Designing a minibinder against a pyridoxamine 5'-phosphate oxidase family protein

The target is a pyridoxamine 5'-phosphate oxidase family protein from Actinomycetota.

Target sequence: MTDTGAMAERVLGAITYMVLATADADGTPWATPVWFAREGDDFYWVSRPGAQHSRNIAERPDVSLVVFDSTVAVGSASSFYARARAGLVPDGELAGGVAVFAAECDRQGIGAWTVDDVTGDAELRLYRASITAAWVLAEDGGPDRRLDVPWPAT

Starting binder: MELLSRSDRSREIAQAALRIFKAEIRDSGASDRKGRQEIFERLQEEFRDDPRAQRMVHQYWIALNN

In silico complex, binder last:
Amino acid sequence: MTDTGAMAERVLGAITYMVLATADADGTPWATPVWFAREGDDFYWVSRPGAQHSRNIAERPDVSLVVFDSTVAVGSASSFYARARAGLVPDGELAGGVAVFAAECDRQGIGAWTVDDVTGDAELRLYRASITAAWVLAEDGGPDRRLDVPWPAT
Amino acid sequence: MELLSRSDRSREIAQAALRIFKAEIRDSGASDRKGRQEIFERLQEEFRDDPRAQRMVHQYWIALNN
Repeated sequence: MTDTGAMAERVLGAITYMVLATADADGTPWATPVWFAREGDDFYWVSRPGAQHSRNIAERPDVSLVVFDSTVAVGSASSFYARARAGLVPDGELAGGVAVFAAECDRQGIGAWTVDDVTGDAELRLYRASITAAWVLAEDGGPDRRLDVPWPAT
Repeated sequence: MELLSRSDRSREIAQAALRIFKAEIRDSGASDRKGRQEIFERLQEEFRDDPRAQRMVHQYWIALNN
């Protein structure tokens, strides 16, 4: 039996960057890698509000994302795909979101992040994408197919 | 007797490096890209023997410029 949830968890647990796909108001696409942390349906990252992907999200919060290992041999790919809604994490939710992001960054040895790093006069803000649909790449050696992952995973 | 592991000491040094970097970046002004680059490069050299500190500063630098 194919366990697409386990396939998703394996990719998401192994890869530290996602590619975030956004579009501007005219629909012009933009793709940006960001490192991320996640909890349940929520994917977190930090960025400047003035970055192109941040401006795109402010205009069009419907985004997609891909997590994959680009270093493997052709034919050995593992990929996670999702559609999501993205935006700034509201002030009332910052403490929880920073806790998720900081825990992952600490696990990876890449920073000690606090609420002060993403509020006030800080240049960075915490962003969140909440998944509405997800897929994984089939790994059966056949044609490339996206298998549905039951999402959200509550 | 209290023993500090290499991981604990490395974490403390990296946290200090990141704190210094954040403070200097905040003091430098958002439009001073050349000055910020010099701060980044100086801290990379200052912490040349502390790879975790270099990595933490570098990841913050990437986020700041992405």

Every structure and binding outcome described here comes from computer prediction rather than measurement.

Problem: How does the binder variant L64I/N65D compare with the starting design in predicted affinity?

Solution: It falls far short. In binder helix 3, L64 lies against target E123 and L124, and its backbone hydrogen-bonds to target R48, which N65 only grazes. The variant cannot be placed reliably. Isoleucine branches close to the backbone and may fit poorly, though aspartate could share the blame.

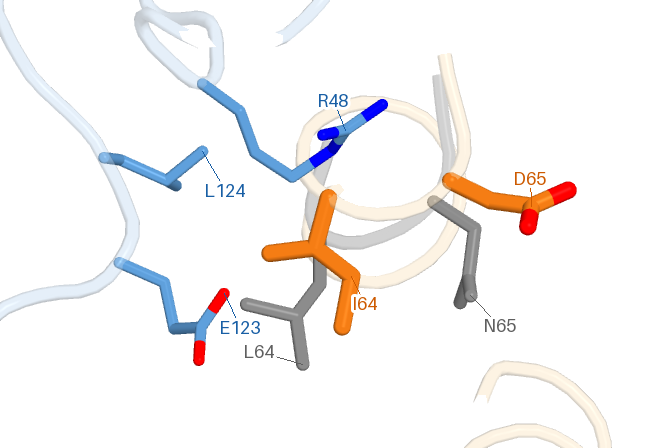
L64I/N65D beside target R48, E123 and L124, with old side chains gray, new ones orange and target residues blue. Only one of the repeated predictions is pictured each time, with dashes for its possible hydrogen bonds; the text follows the consensus of the predictions, so the two can differ.

Problem: True or false: relative to the running best, A30L/Q59K is predicted to favor binding.

Solution: False; it is predicted to disfavor binding. Loop residue A30 hardly reaches target E123, whereas Q59 in helix 3 hydrogen-bonds to target Y17 and rests against W35 and I110. The variant's position is uncertain, but a charged lysine plausibly suits those hydrophobic neighbors badly.

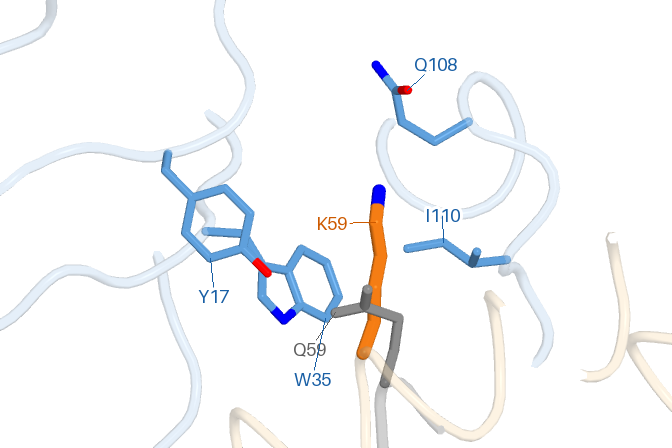
Q59K with target Y17, W35, Q108 and I110.

Problem: After R55Q/A63S, is the binder expected to attach better?

Solution: No, less well. R55 hydrogen-bonds to the backbone of target G109 and leans on I110, while A63 nestles against target W35 and L124. No dependable binding arrangement emerges. Serine would bring a hydroxyl to a greasy spot, which may be costly.

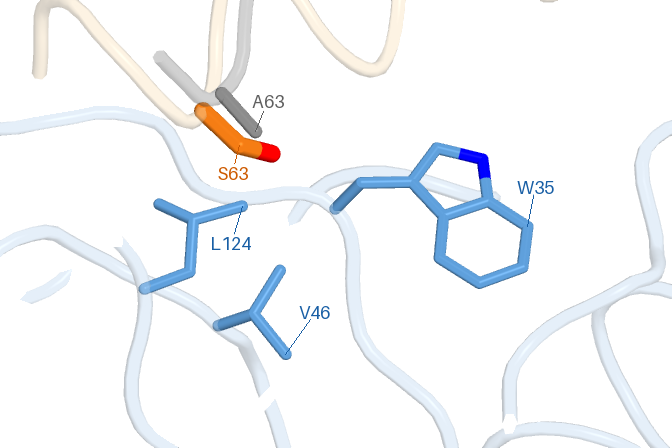
A63S with target W35, V46 and L124.

Problem: How does R55T/M56R compare with the running best in modelled affinity?

Solution: It falls short, and its placement is unclear. R55 and M56 both lie along the target loop from G109 to G111. Threonine may be too short to reach the backbone of G109, and arginine adds bulk and charge where methionine meets target I110 and G111.

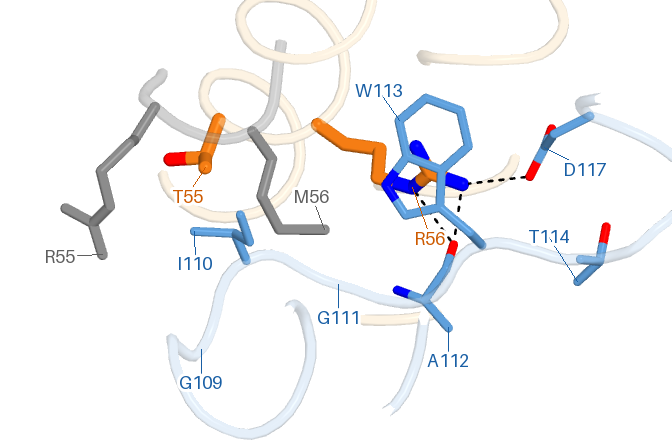
R55T/M56R beside target G109 through T114 and D117.

Problem: True or false: Q15R/M56Q would favor binding in the model.

Solution: True, by a wide margin, and this becomes the running best. Q56 keeps methionine's contact with target G111 and adds a hydrogen bond to the backbone of A112, suggesting that an amide suits this exposed loop. In helix 1, Q15 only brushes target A112, and R15 finds no stable partner in this model.

Binder R52 gains contact with target G109 and G111, and binder Q59 trades its hydrogen bond with target Y17 for one with W113. Binder K22 loses its bond to target A112 and its packing against D117, but keeps the salt bridge.

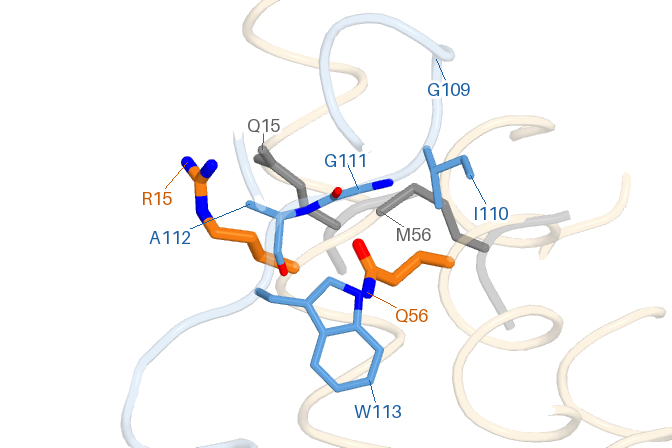
Q15R/M56Q beside target G109, I110, G111, A112 and W113.

Problem: Does R52M/R55N make the binder attach better, according to the prediction?

Solution: Yes, it attaches better, and both mutations are carried forward. M52 gives up arginine's salt bridge to target D106 but still covers G109, I110 and G111. N55 preserves the hydrogen bond to target G109 and the contact with I110. Smaller, neutral side chains may do this work more economically, though the contacts alone do not explain the gain.

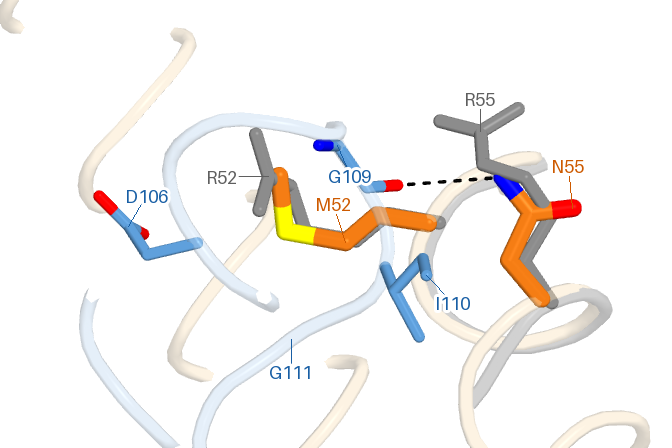
R52M/R55N with target D106, G109, I110 and G111.

Problem: How does the computed affinity of R15L/L64K compare with that of the running best?

Solution: It is far lower, with no trustworthy placement. In the current running best, R15 does have partners: a hydrogen bond to the backbone of target A112 and a salt bridge to D117. Leucine's side chain can make neither. Lysine at 64 could pair with target E123, but would also put a charge near R48 and hydrophobic L124.

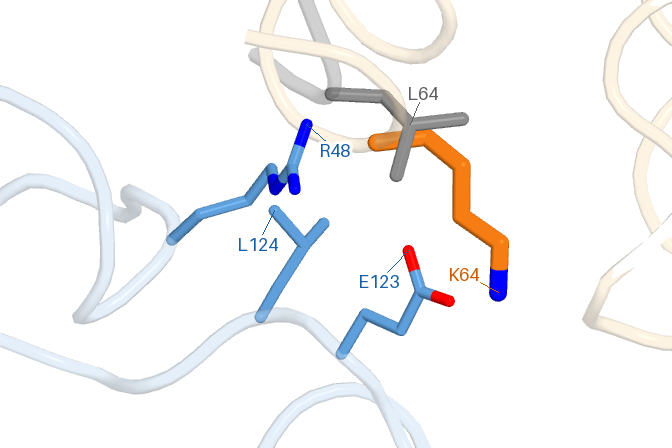
L64K with target R48, E123 and L124.

Problem: True or false: K22M/R36P is expected to strengthen binding.

Solution: False; it is expected to weaken binding greatly, and the complex is poorly defined. K22 in helix 1 forms a salt bridge with target D117, as R36 in helix 2 does with target E123. Both charges disappear, and proline may also distort its helix.

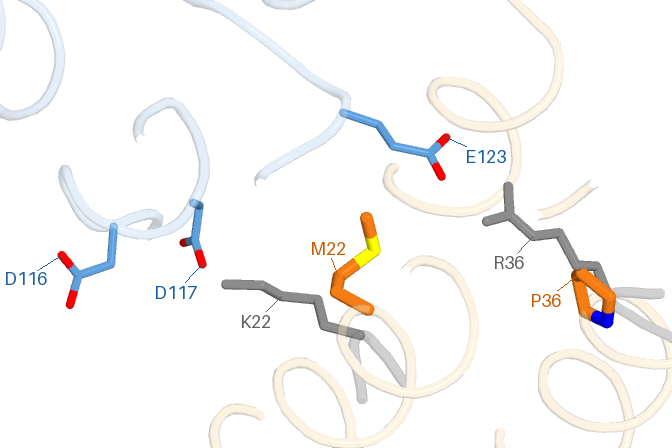
K22M/R36P laid onto the earlier design's pose, with target D116, D117 and E123.

Problem: With R36K/Q59I, does the modelled binder hold on better?

Solution: No, far less well. Despite its positive charge, K36 scarcely reaches target E123, and the salt bridge is lost. I59 touches target W35 but gives up glutamine's contacts with I110 and W113, including the hydrogen bond. Binder A63 picks up target V46, yet both replacements seem to lack the necessary reach.

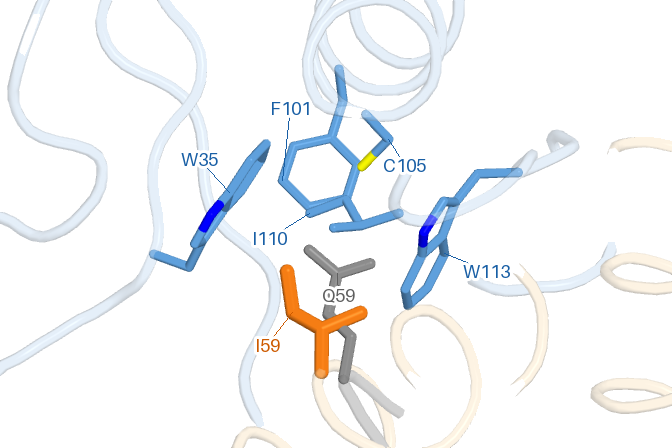
Q59I with target W35, F101, C105, I110 and W113.

Problem: Where does L18K/R26E stand against the running best in predicted affinity?

Solution: Far below it, with no clear docking position. In helix 1, L18 only skims target D117, while R26 forms a salt bridge with target D121. Glutamate at 26 probably turns attraction into repulsion, and lysine at 18 does not make up for it.

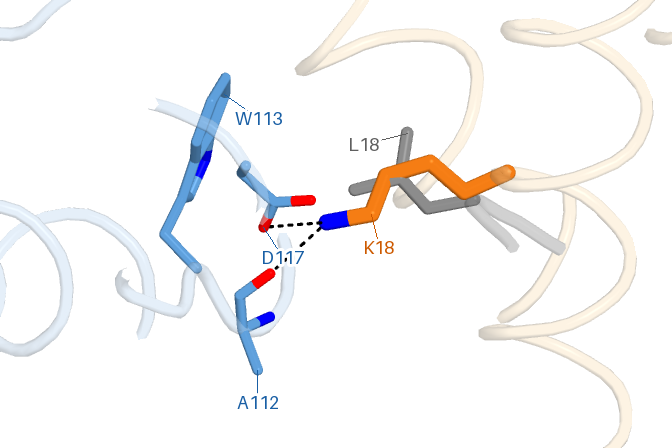
L18K with target A112, W113 and D117.

Problem: True or false: the prediction favors Q56K/A63E over the running best.

Solution: False; predicted binding is much weaker, and the variant's placement is doubtful. Q56 fits closely along target I110 and G111 and hydrogen-bonds to the backbones of I110 and A112. A63 rests on target L124. Both mutations put charges into snug positions, where shedding water is likely to be costly.

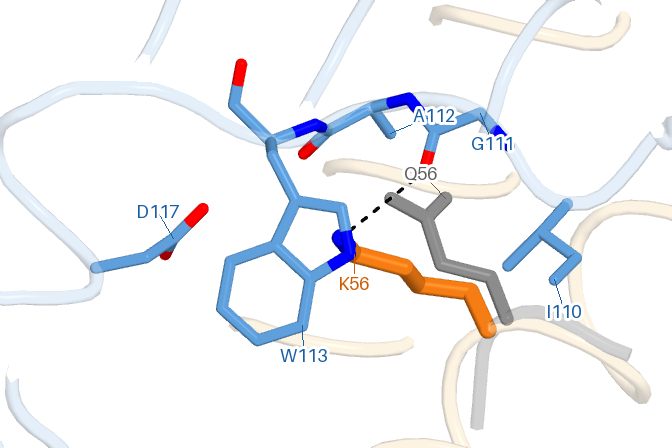
Q56K with target I110, G111, A112, W113 and D117.

Problem: After R15P/Q59Y, is the binder predicted to attach better?

Solution: No, far less well. Y59 loses glutamine's hydrogen bond but spreads across target W35, F101, I110 and W113. P15 drops arginine's bonds to target A112 and D117 and may kink helix 1. Binder K22 regains its bond to target A112, but binder R11 parts from target D106, and binder M52 from target G109 and I110. The damage from proline could be masking a tolerable tyrosine.

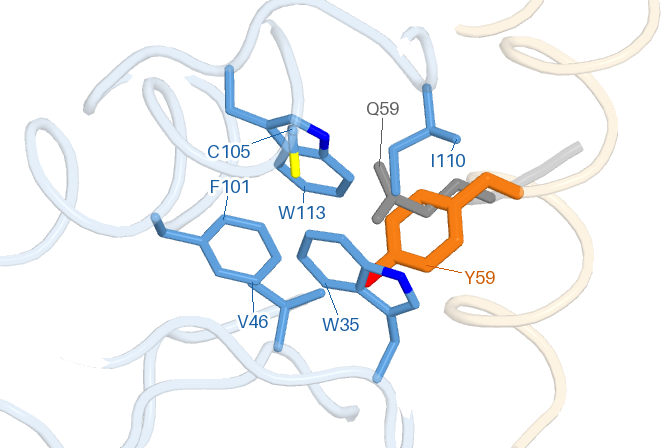
Q59Y with target W35, V46, F101, C105, I110 and W113.

Problem: How does R36Y/Q56W compare with the running best in expected affinity?

Solution: It falls far short. Y36 exchanges the salt bridge to target E123 for contact with R48. W56 covers target I110 through A112 and hydrogen-bonds to the backbone of G109, but glutamine's bonds are gone. Binder M52 also leaves that loop, perhaps crowded out by the large ring.

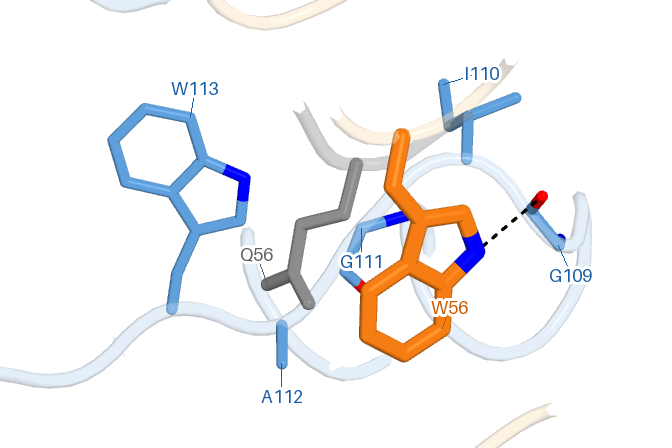
Q56W with target G109, I110, G111, A112 and W113.

Problem: True or false: R15K/N66V would improve computed binding.

Solution: False; computed binding is much poorer. K15 keeps the charge but not arginine's hold on target A112 and D117. At the binder's C-terminus, V66 retains the backbone bond to target R48 and touches H53, but loses asparagine's hydrogen bond to the backbone of P33. Both sites appear to depend on particular polar groups.

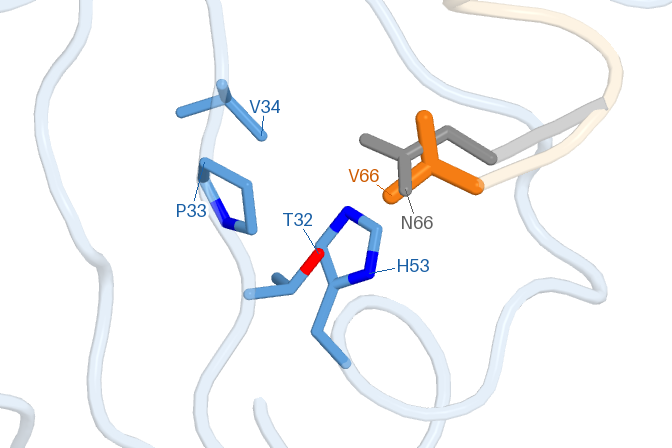
N66V with target T32, P33, V34 and H53.

Problem: Is the binder expected to attach better with Q59L/I62F?

Solution: Yes, and this variant becomes the running best. L59 gives up the hydrogen bond to target W113 but settles among W35, F101, I110 and W113, a hydrophobic pocket that seems to suit it. Where I62 merely grazes target Y17, F62 lies against both Y17 and P33.

Binder A63 gains target V46, binder N66 adds a hydrogen bond to target T32, and binder Q56 trades its bond to the backbone of target I110 for one to G111. Either mutation, or both, could drive the gain.

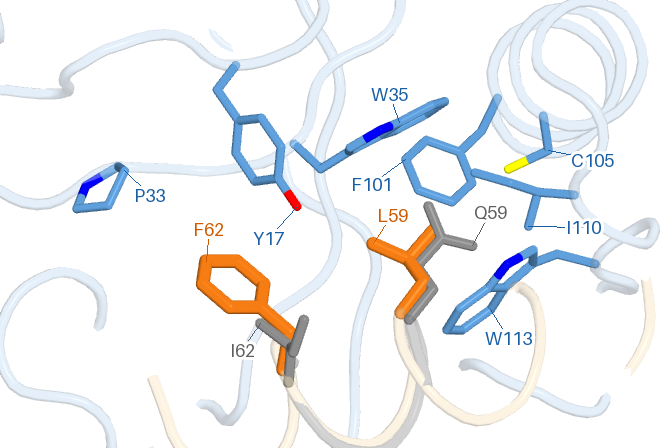
Q59L/I62F with target Y17, P33, W35, F101, C105, I110 and W113.

Problem: How does K22R/N66Q measure up to the running best in predicted affinity?

Solution: It falls short. R22 keeps the salt bridge to target D117 and also reaches D116, D121 and A122. Q66 keeps asparagine's hydrogen bonds and adds target H53, and helix 1 makes further contacts. However, binder Q56 loses its bond to target G111, and binder L59 loses target I110. The longer side chains may gain at the edges while disturbing the center.

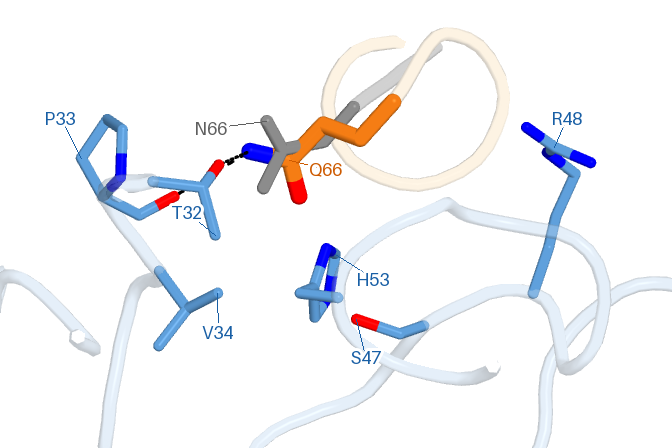
N66Q with target T32, P33, V34, S47, R48 and H53.

Problem: True or false: L59V/L64H is predicted to favor binding.

Solution: False; it is predicted to disfavor binding strongly. V59 retains only target I110 and seems too short to fill the aromatic pocket. H64 adds a hydrogen bond to target E123, and binder F62 gains target V34, but binder R26 and R36 lose their salt bridges to target D121 and E123.

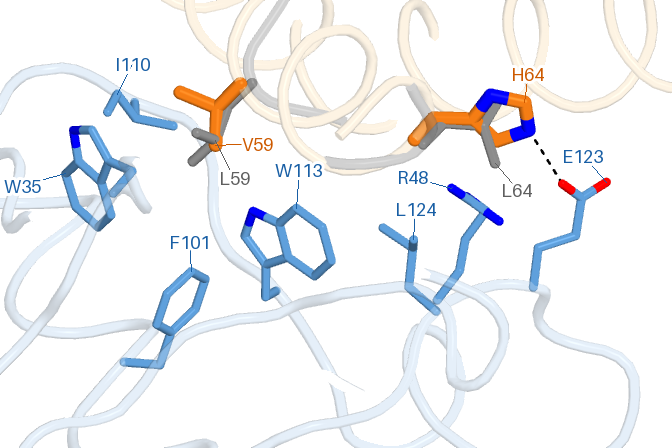
L59V/L64H with target W35, R48, F101, I110, W113, E123 and L124.

Problem: After R36I/N65W, does the binder attach better in the model?

Solution: No, far less well. I36 cannot form arginine's salt bridge to target E123 and finds no lasting contact. W65, like asparagine, only brushes target R48, so its bulk apparently buys nothing, and binder N66 loses its backbone bond to that residue.

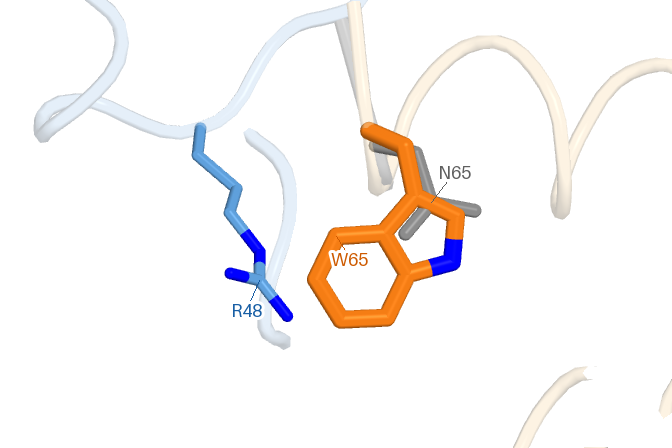
N65W beside target R48.

The best design overall carries Q15R/R52M/R55N/M56Q/Q59L/I62F. It is predicted to bind far better than the starting design, with a confidently modelled interface.

Final binder: MELLSRSDRSREIARAALRIFKAEIRDSGASDRKGRQEIFERLQEEFRDDPMAQNQVHLYWFALNN

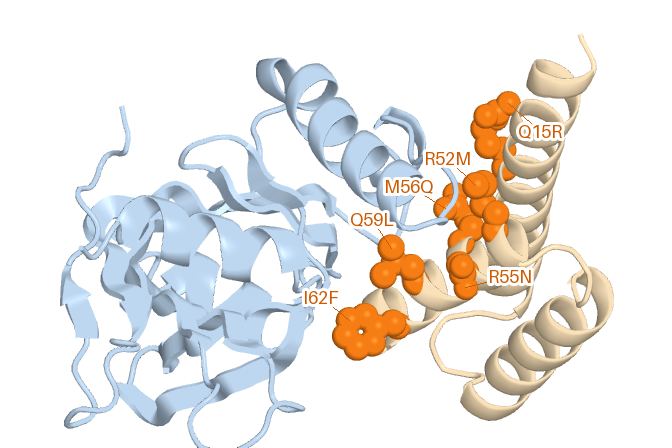
The whole final complex, with the target pale blue, the binder pale orange and side chains that differ from the start as orange spheres.

What does this target want from a binder? Mutations come in pairs here, so preferences at single positions are inferences. The predictions favor a hydrophobic face on binder helix 3: L59 in the pocket of target W35, F101, I110 and W113, Y60 against target W113 and L124, F62 against target Y17 and P33, a small A63 by target V46 and L124, and L64 beside target E123. Along the target loop from G109 to A112, they favor neutral M52 for packing and the amides N55 and Q56 for bonding to the backbone. Binder N66 ties the C-terminus to target T32, P33 and R48.

Around this core, the predictions favor positive charges, with binder R11, K22, R26 and R36 pairing with target D106, D117, D121 and E123, respectively. Every variant that replaces R36 or R15 fares far worse, although R15 is not among the final design's steady contacts. The predictions argue against charges at binder positions 56, 59, 63 and 64, a bulky ring at 56, isoleucine or valine at 59, proline within the helices, and extra contacts at the rim that come at the expense of the core.